Mutating a minibinder against a Saprospiraceae DUF6265 protein

The target, a DUF6265 domain-containing protein from a Saprospiraceae bacterium: MNMQLTVLLGFVLLSTCQTPERDLAELDWLLGHWERLDAQDGVSAYEKWAETTKQEYSGIGISLREADTLFIERLSLFVAGQTVYYAADVPENPEPVWFALTESGDEHATFENPGHDFPKTIAYRLTAPDSLHVRISGDERAIDFFFVKRL

The starting binder, 71 residues long: MDKEKVKRVLEAAKESGIDGAGKFHAPQLQILKALLNDDPSFPASEEEAESSFNIVKDILEKKGIDPFEEE

Here is the predicted structure of the unmutated complex.
């Protein structure tokens, strides 16, 4: 009696397991025009975020006295690999400073660069649908900025 | 750090309006203000204080302002 033990190995299709491309949709609550509530007398300041692509938001921070521009800070959020980065390009730096997204939720995001002197951490959080709190921090210091959305 | 120089830089920053700077410039101004007022709640190293001073001075110079001019 021949007993054939036939082990049928199931045909495992090597389907390409594609990781979905990371996008910035979880940060779309940041898009818009945010006017700073806590600017000093005679100064107006705002931060604007606009979608360039699903993988890149362009930001700008502007401070004005009357009609004169005091500062411009160019900002970006972008995907590189599977990581979201926040970049700040300020005039006194030779290159932009990058902060990696380390924690996020429906209405908050935290970006970190432990190698930067200050800030090391930038935290954005909605405190209400039209209210934004930004905290920059490092070591034993923190600075808070408060904005209201302008539509 | 020379507090008289810090005072002059902060006075020039106030006159020019840069003391209301955006969030990436505000830390430097706060460090210098704390240094001038001996505020222990916002400590900074000597290196951080010197860097902050030079950053604010460079901003003033780019706007054509000499913080060491007599008023």
């Amino acid at each position: 009696m021949n007993m054939q033990l036939t082990v049928l190995l199931g045909f495992v299709l090597l389907s390409t397991c594609q990781t979905p491309e990371r996008d910035l949709a979880e940060l779309d609550w940041l898009l818009g025009h945010w006017e700073r509530l806590d600017a000093q007398d005679g100064v107006s300041a705002y931060e604007k975020w606009a979608e360039t692509t699903k993988q890149e938001y362009s930001g700008i921070g502007i401070s004005l006295r009357e009609a004169d521009t005091l500062f411009i800070e160019r900002l970006s959020l972008f995907v590189a690999g599977q990581t979201v980065y926040y970049a700040a390009d300020v005039p006194e730096n030779p290159e932009p400073v990058w902060f990696a997204l380390t924690e996020s939720g429906d209405e908050h995001a935290t970006f970190e660069n432990p190698g930067h002197d200050f800030p090391k951490t930038i935290a954005y959080r909605l405190t209400a649908p039209d209210s934004l709190h930004v905290r920059i921090s490092g070591d034993e210091r923190a600075i808070d900025f408060f904005f209201v959305k302008r539509l | 750090m020379d507090k008289e120089k810090v005072k002059r830089v902060l006075e020039a920053a106030k006159e020019s309006g840069i003391d209301g700077a955006g969030k990436f410039h505000a830390p430097q101004l706060q460090i210098l203000k704390a240094l001038l007022n001996d505020d222990p709640s916002f400590p900074a190293s000597e290196e951080e204080a010197e860097s902050s001073f030079n950053i604010v001075k460079d901003i003033l110079e780019k706007k054509g302002i000499d913080p060491f001019e007599e008023e």

The site lay across the target's strands and neighbouring loops. A binder loop placed Phe24 among target Tyr86, Ala88, Val90, Phe99, Pro119 and Ile122, and paired Lys23 with target Glu47. The binder's second helix met target Phe71, Phe118, Ile143 and Phe145, while its Phe42 and Glu48 reached target Arg141. All structures and outcomes here were computed rather than measured, and real binding may differ. Each variant was compared with the parent sequence, meaning the best design up to that point.

1. The takeaway for Ile18Met/Glu48Pro was that predicted binding deteriorated. Binder Ile18 had rested against target Phe71, and Glu48 had formed a salt bridge with target Arg141. The variant could not be placed reliably. Proline removes the charge and can disturb the third helix, but neither mutation was tested alone.

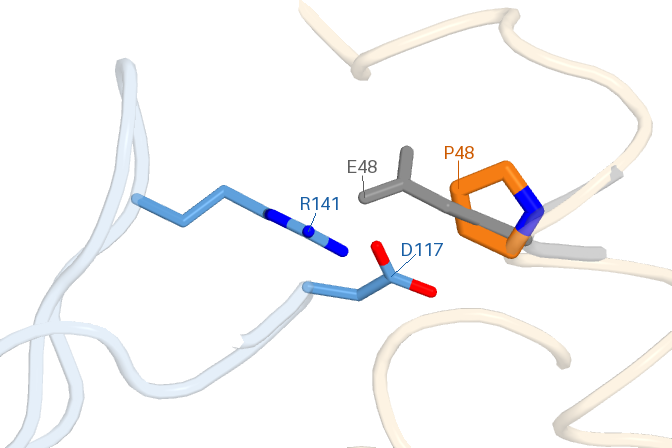
Glu48Pro laid onto the parent's pose near target Asp117 and Arg141, with the old side chain gray, the new one orange and target residues blue. Only one of the repeated predictions is pictured each time, with dashes for its possible hydrogen bonds; a bond that most other predictions lack is treated as absent in the text.

2. The Phe42Val variant was predicted to engage the target much less strongly than the parent did. The binder's loop residue Phe42 had lain against target Arg141 and Ile143. No dependable pose emerged, perhaps because the short, branched valine could not cover the same surface as the ring.

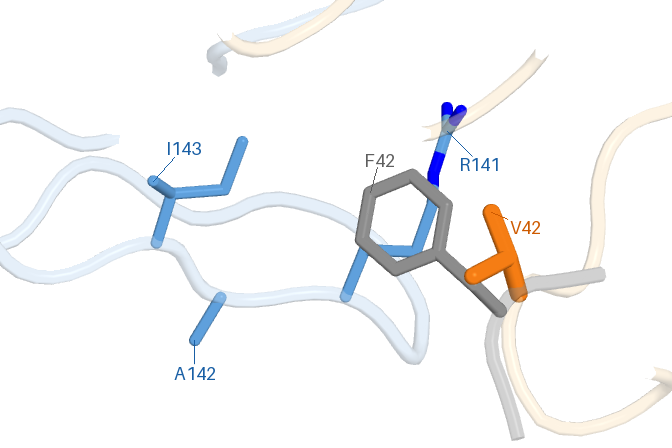
Phe42Val laid onto the parent's pose beside target Arg141, Ala142 and Ile143.

3. Against the parent, Ala26Arg lost heavily on predicted affinity. Ala26, in the binder's second helix, had fitted against target Phe145. The variant's position was uncertain, but a long, charged side chain plausibly suited this close, nonpolar contact poorly.

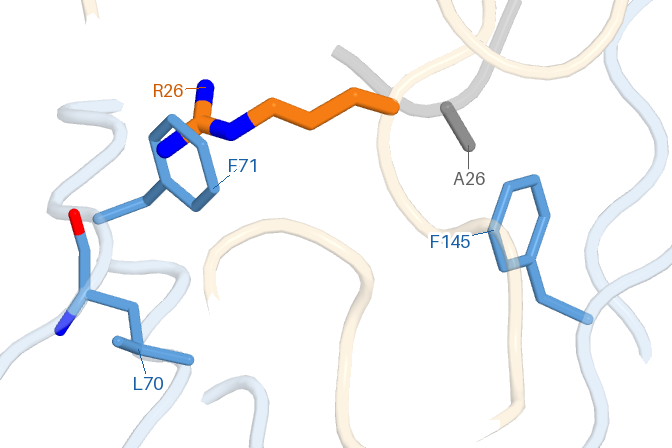
Ala26Arg laid onto the parent's pose near target Leu70, Phe71 and Phe145.

4. It would seem that Pro43Asp/Lys62Ile left predicted affinity far lower. Binder Pro43 had only grazed target Glu140 and Arg141, and Lys62, in the third helix, had made no lasting contact. The variant had no trustworthy pose, and those sparse contacts did not explain the loss. Replacing proline may have loosened the loop holding binder Phe42.

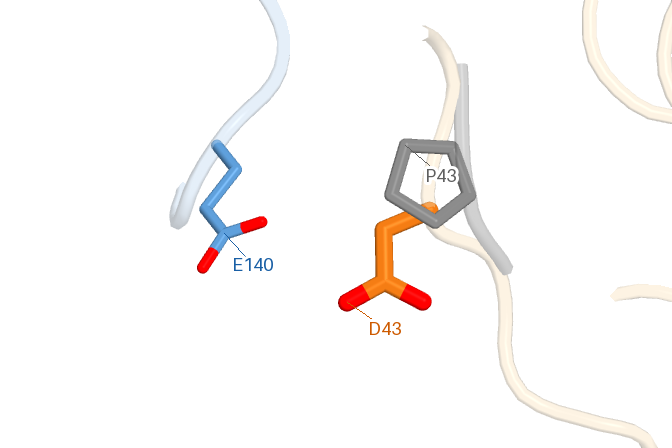
Pro43Asp laid onto the parent's pose near target Glu140.

5. For Ser51Lys, the takeaway was that predicted binding improved greatly. Ser51, in the binder's third helix, had lacked a steady partner, whereas lysine formed a salt bridge with target Asp117. Binder Phe42 also gained contact with target Phe118, although Lys23 lost its hydrogen bond to target Tyr86 and Phe24 lost touch with target Leu75. Lysine's reach and charge probably helped secure this edge of the site. The variant became the parent.

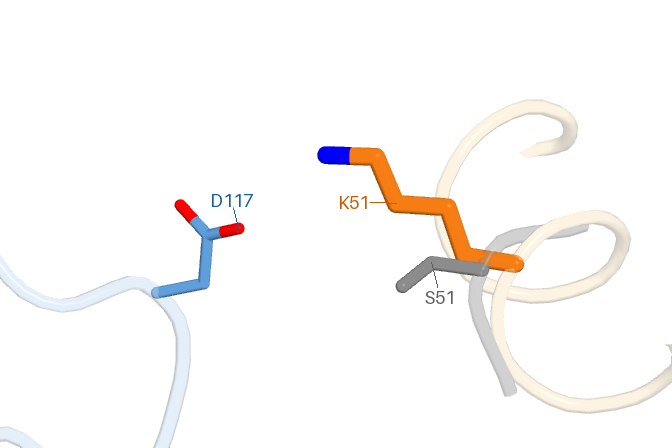
Ser51Lys with target Asp117.

6. The Glu15Arg/Ala26Gly variant engaged the target less strongly than the parent in the prediction. Position 15, in the binder's first helix, kept its backbone hydrogen bond to target Arg65. Glycine gave up alanine's contact with target Phe145, and binder Pro27 lost target Ile136, although Phe24 and His25 gained contacts. The missing methyl group and a more flexible helix were plausible causes, though arginine may have contributed.

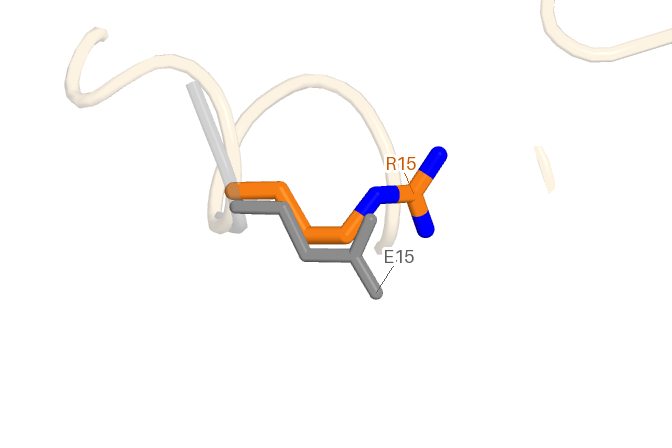
Glu15Arg, with no target residue close enough to be drawn.

7. Set against the parent, Pro43Glu/Lys63Ile lost on modelled affinity. In this parent, binder Pro43 lay against target Arg141 and made a backbone hydrogen bond to it. Glutamate scarcely reached that arginine despite its opposite charge, suggesting that loop shape mattered more. Position 63, in the third helix, brushed target Leu70 before and after, but its share of the loss was unknown.

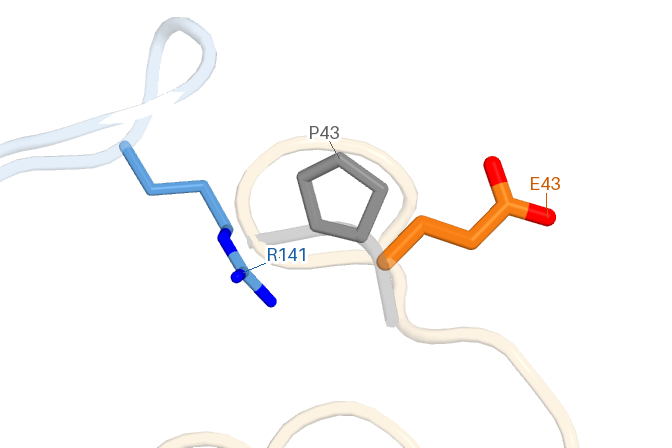
Pro43Glu beside target Arg141.

8. Gly20Tyr appeared to leave predicted affinity far lower. The binder's loop residue Gly20 had sat lightly against target Arg36 and Ser63. With tyrosine, the binder adopted a different pose, with a backbone hydrogen bond from position 20 to target Asn93. The original arrangement probably needed glycine's small size or backbone freedom.

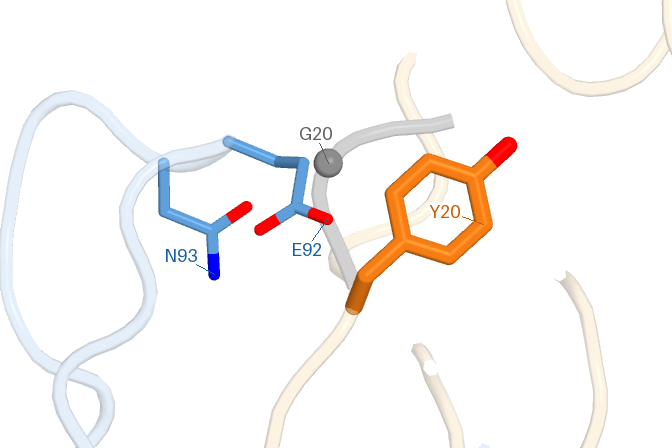
Gly20Tyr near target Glu92 and Asn93, with the old binder laid onto the new pose.

9. The takeaway for His25Met was that computed binding improved. His25, in the binder's second helix, had touched target Phe71 and hydrogen-bonded to target Glu92. Methionine kept Phe71 and added target Pro91, suggesting that a flexible, nonpolar chain fitted this patch well. Binder Gln28 took up a hydrogen bond to target Glu92, and Lys23 gained one to target Tyr124, while Ile59 lost its packing against target Phe71. This variant became the parent.

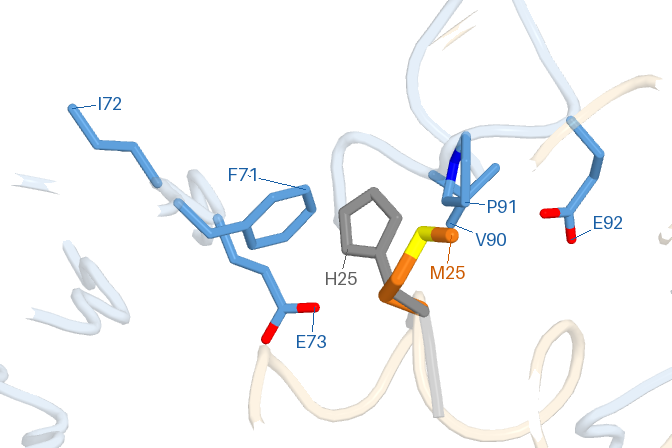
His25Met among target Phe71, Glu73, Val90, Pro91 and Glu92.

10. The Phe24Met/Gln28Tyr variant was expected to engage the target about as strongly as the parent. Methionine kept the backbone hydrogen bond to target Glu73 and much of the pocket, but lost target Leu75, Tyr86 and Ile122. Tyr28, in the second helix, only skimmed target Glu92, where glutamine had hydrogen-bonded. The contacts did not explain why these losses cost so little, and the parent was kept.

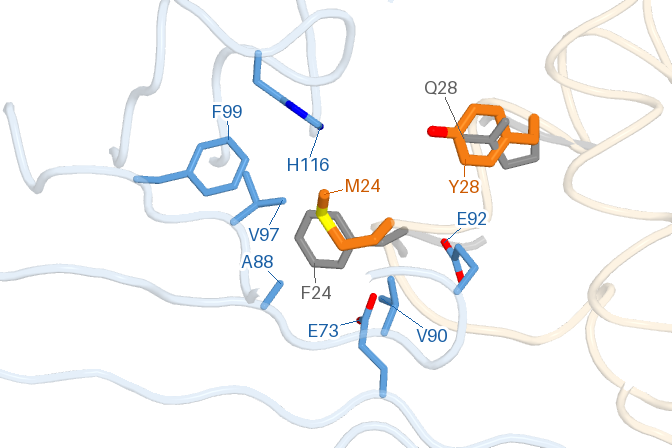
Phe24Met/Gln28Tyr with target Glu73, Ala88, Val90, Glu92 and Phe99.

11. Against the parent, Glu15Lys roughly tied on predicted affinity and was not carried forward. The hydrogen bond to target Arg65 used the binder's backbone and survived the charge reversal. This tolerance pointed toward Ala26Gly as the likelier problem in variant 6, although lysine and arginine are not identical.

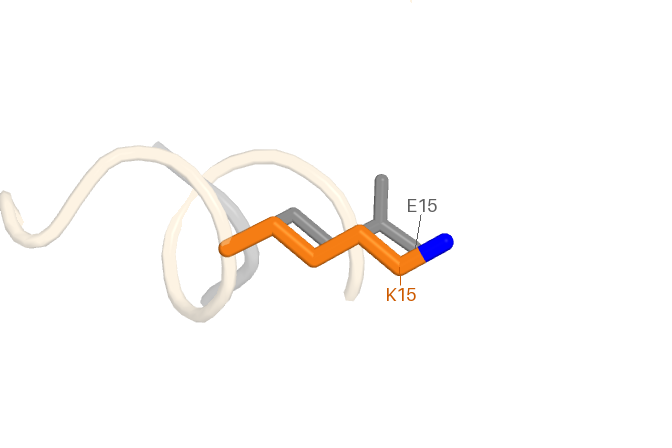
Glu15Lys, with no target residue near enough to show.

12. It would seem that Ser16Ala/Ala44Phe left predicted affinity higher. Position 16, in the binder's first helix, still brushed target Arg65 and Leu70, and loop position 44 still brushed target Arg141. Binder Asp19 gained a backbone hydrogen bond to target Gln40, while Lys23, Phe24 and Gln28 each lost a contact. These shifts did not clearly explain the gain. Alanine may have steadied the helix, but neither mutation could be credited alone. Both entered the parent.

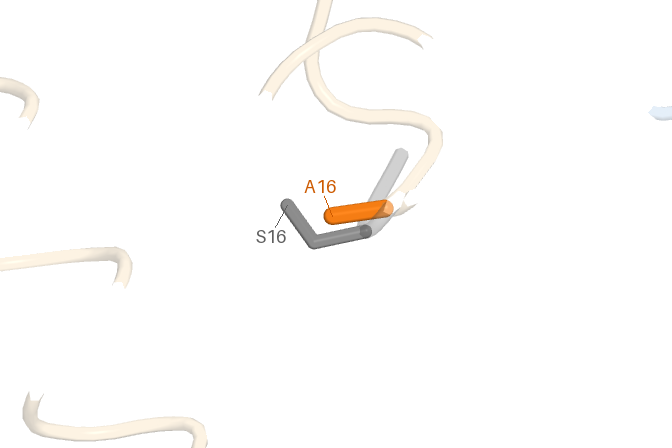
Ser16Ala, with no target residue within drawing distance.

13. With Ile59Met, the takeaway was that predicted binding held about steady. This residue in the binder's third helix traded a glancing contact with target Pro91 for one with target Phe71. Both side chains were nonpolar and peripheral, which probably explained the indifference. The parent kept isoleucine.

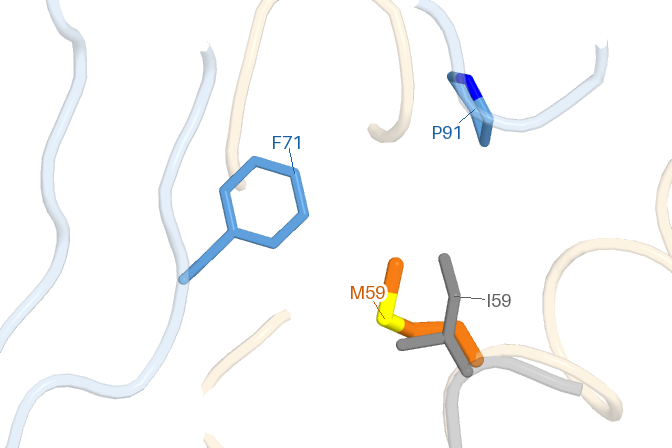
Ile59Met near target Phe71 and Pro91.

14. The Gly22Val variant was predicted to engage the target far less strongly than the parent. The binder's loop residue Gly22 had lain near target Arg36, Phe71, Glu73 and Phe145. Valine pressed against Phe71 and Glu73, but binder Asp19, Ala21 and Lys23 lost contacts with target Gln40, Phe71 and Ile136, respectively. A new backbone hydrogen bond from binder Ala21 to target Arg36 and a restored Lys51 salt bridge did not compensate. The branched side chain probably distorted a closely fitted loop.

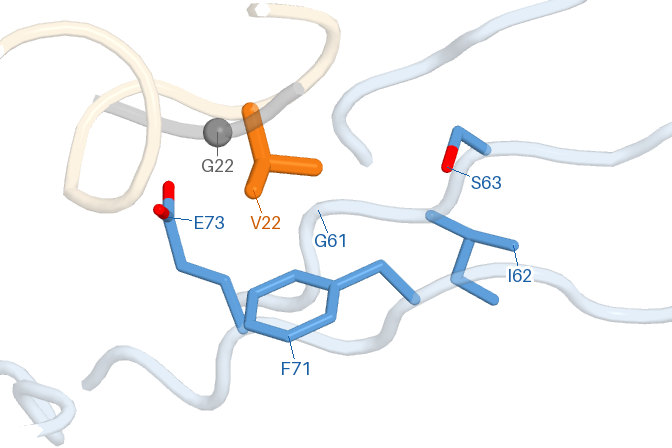
Gly22Val beside target Gly61, Ile62, Ser63, Phe71 and Glu73.

15. Compared with the parent, Ala13Tyr lost on computed affinity. Ala13, in the binder's first helix, had grazed target Gln40, and tyrosine merely grazed target Phe71. Binder Lys23 exchanged target Ile136 for Val134, while Ile18 and Phe24 gained contacts. The interface offered no clear explanation, though the large ring may have crowded the binder's own fold.

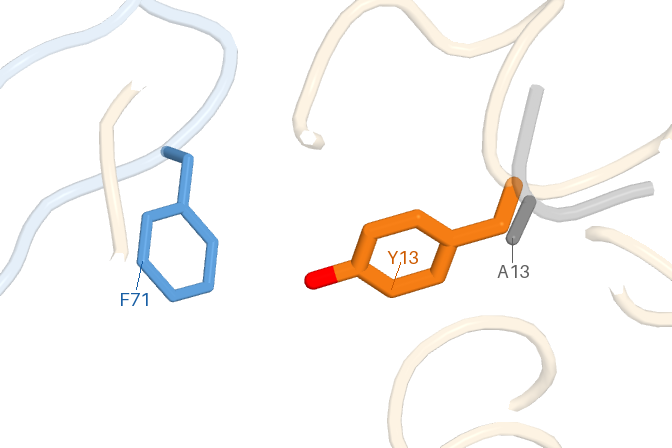
Ala13Tyr near target Phe71.

16. Lys23Leu seemed to leave predicted affinity about where it was. Binder Lys23 had formed salt bridges with target Glu47 and Glu73, hydrogen-bonded to Tyr124, and lain against Ile136 and Phe145. Leucine kept the backbone hydrogen bond to target Glu73 and nestled against target Val134 and Phe145. Burying a charge costs hydration, so nonpolar packing may have been an even trade for the salt bridges. Lysine stayed in the parent.

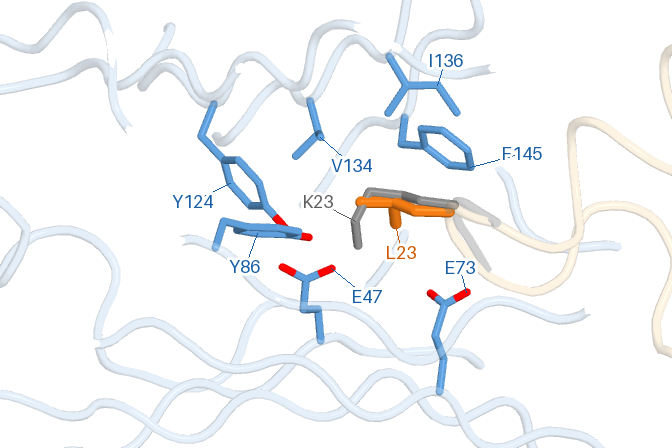
Lys23Leu among target Glu47, Glu73, Tyr124, Val134, Ile136 and Phe145.

17. The takeaway for Phe24Met/Lys63Ala was that predicted binding deteriorated sharply. Methionine lost target Tyr86 and Phe99, and alanine removed the hydrogen bond that binder Lys63 now made to the backbone of target Leu70. Binder Ile18 and Asp19 also lost their contacts with target Phe71 and Gln40. Because Phe24Met had been tolerated in variant 10, the loss of Lys63 or the combination was suspect, although the parent and partner mutation both differed.

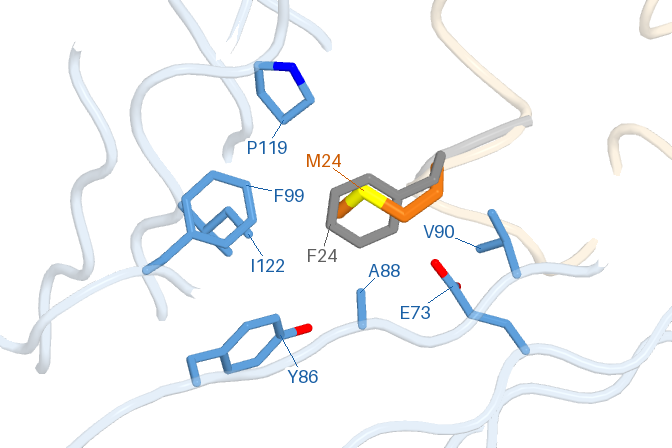
Phe24Met among target Glu73, Tyr86, Ala88, Val90, Phe99, Pro119 and Ile122.

The best design was variant 12, carrying Ser16Ala/His25Met/Ala44Phe/Ser51Lys. It was predicted to bind far better than the starting binder, with a confidently modelled interface.

Its sequence: MDKEKVKRVLEAAKEAGIDGAGKFMAPQLQILKALLNDDPSFPFSEEEAEKSFNIVKDILEKKGIDPFEEE

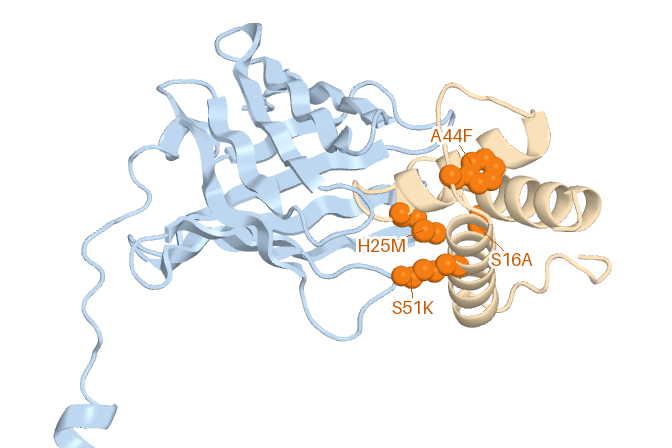
The final complex, with the target pale blue, the binder pale orange and side chains differing from the start as orange spheres.

For this target, the predictions favored a binder loop held close by backbone hydrogen bonds to target Arg36, Gln40 and Glu73, with glycine at binder positions 20 and 22. Phe24 filled the main nonpolar pocket, where methionine reached fewer residues and gave mixed results. Position 23 accepted either lysine, paired with target glutamates, or leucine, set against target Val134 and Phe145. In the binder's second helix, the preferences were methionine at 25, against target Phe71, and alanine at 26, against target Phe145, with Pro27 covering target Phe118, Ile136 and Ile143.

Toward the edge, the predictions favored an aromatic ring at binder position 42 and lysine at 51, near target Asp117, although that salt bridge was not steady in the final model. Ala16 and Phe44 helped as a pair. Ile18, Pro43, Glu48 and Lys63 seemed worth keeping, though each was changed only alongside another mutation, while positions 15 and 59 tolerated the single substitutions tried. The predictions argued against added bulk at binder positions 13, 20, 22 and 26, and against shrinking Phe42.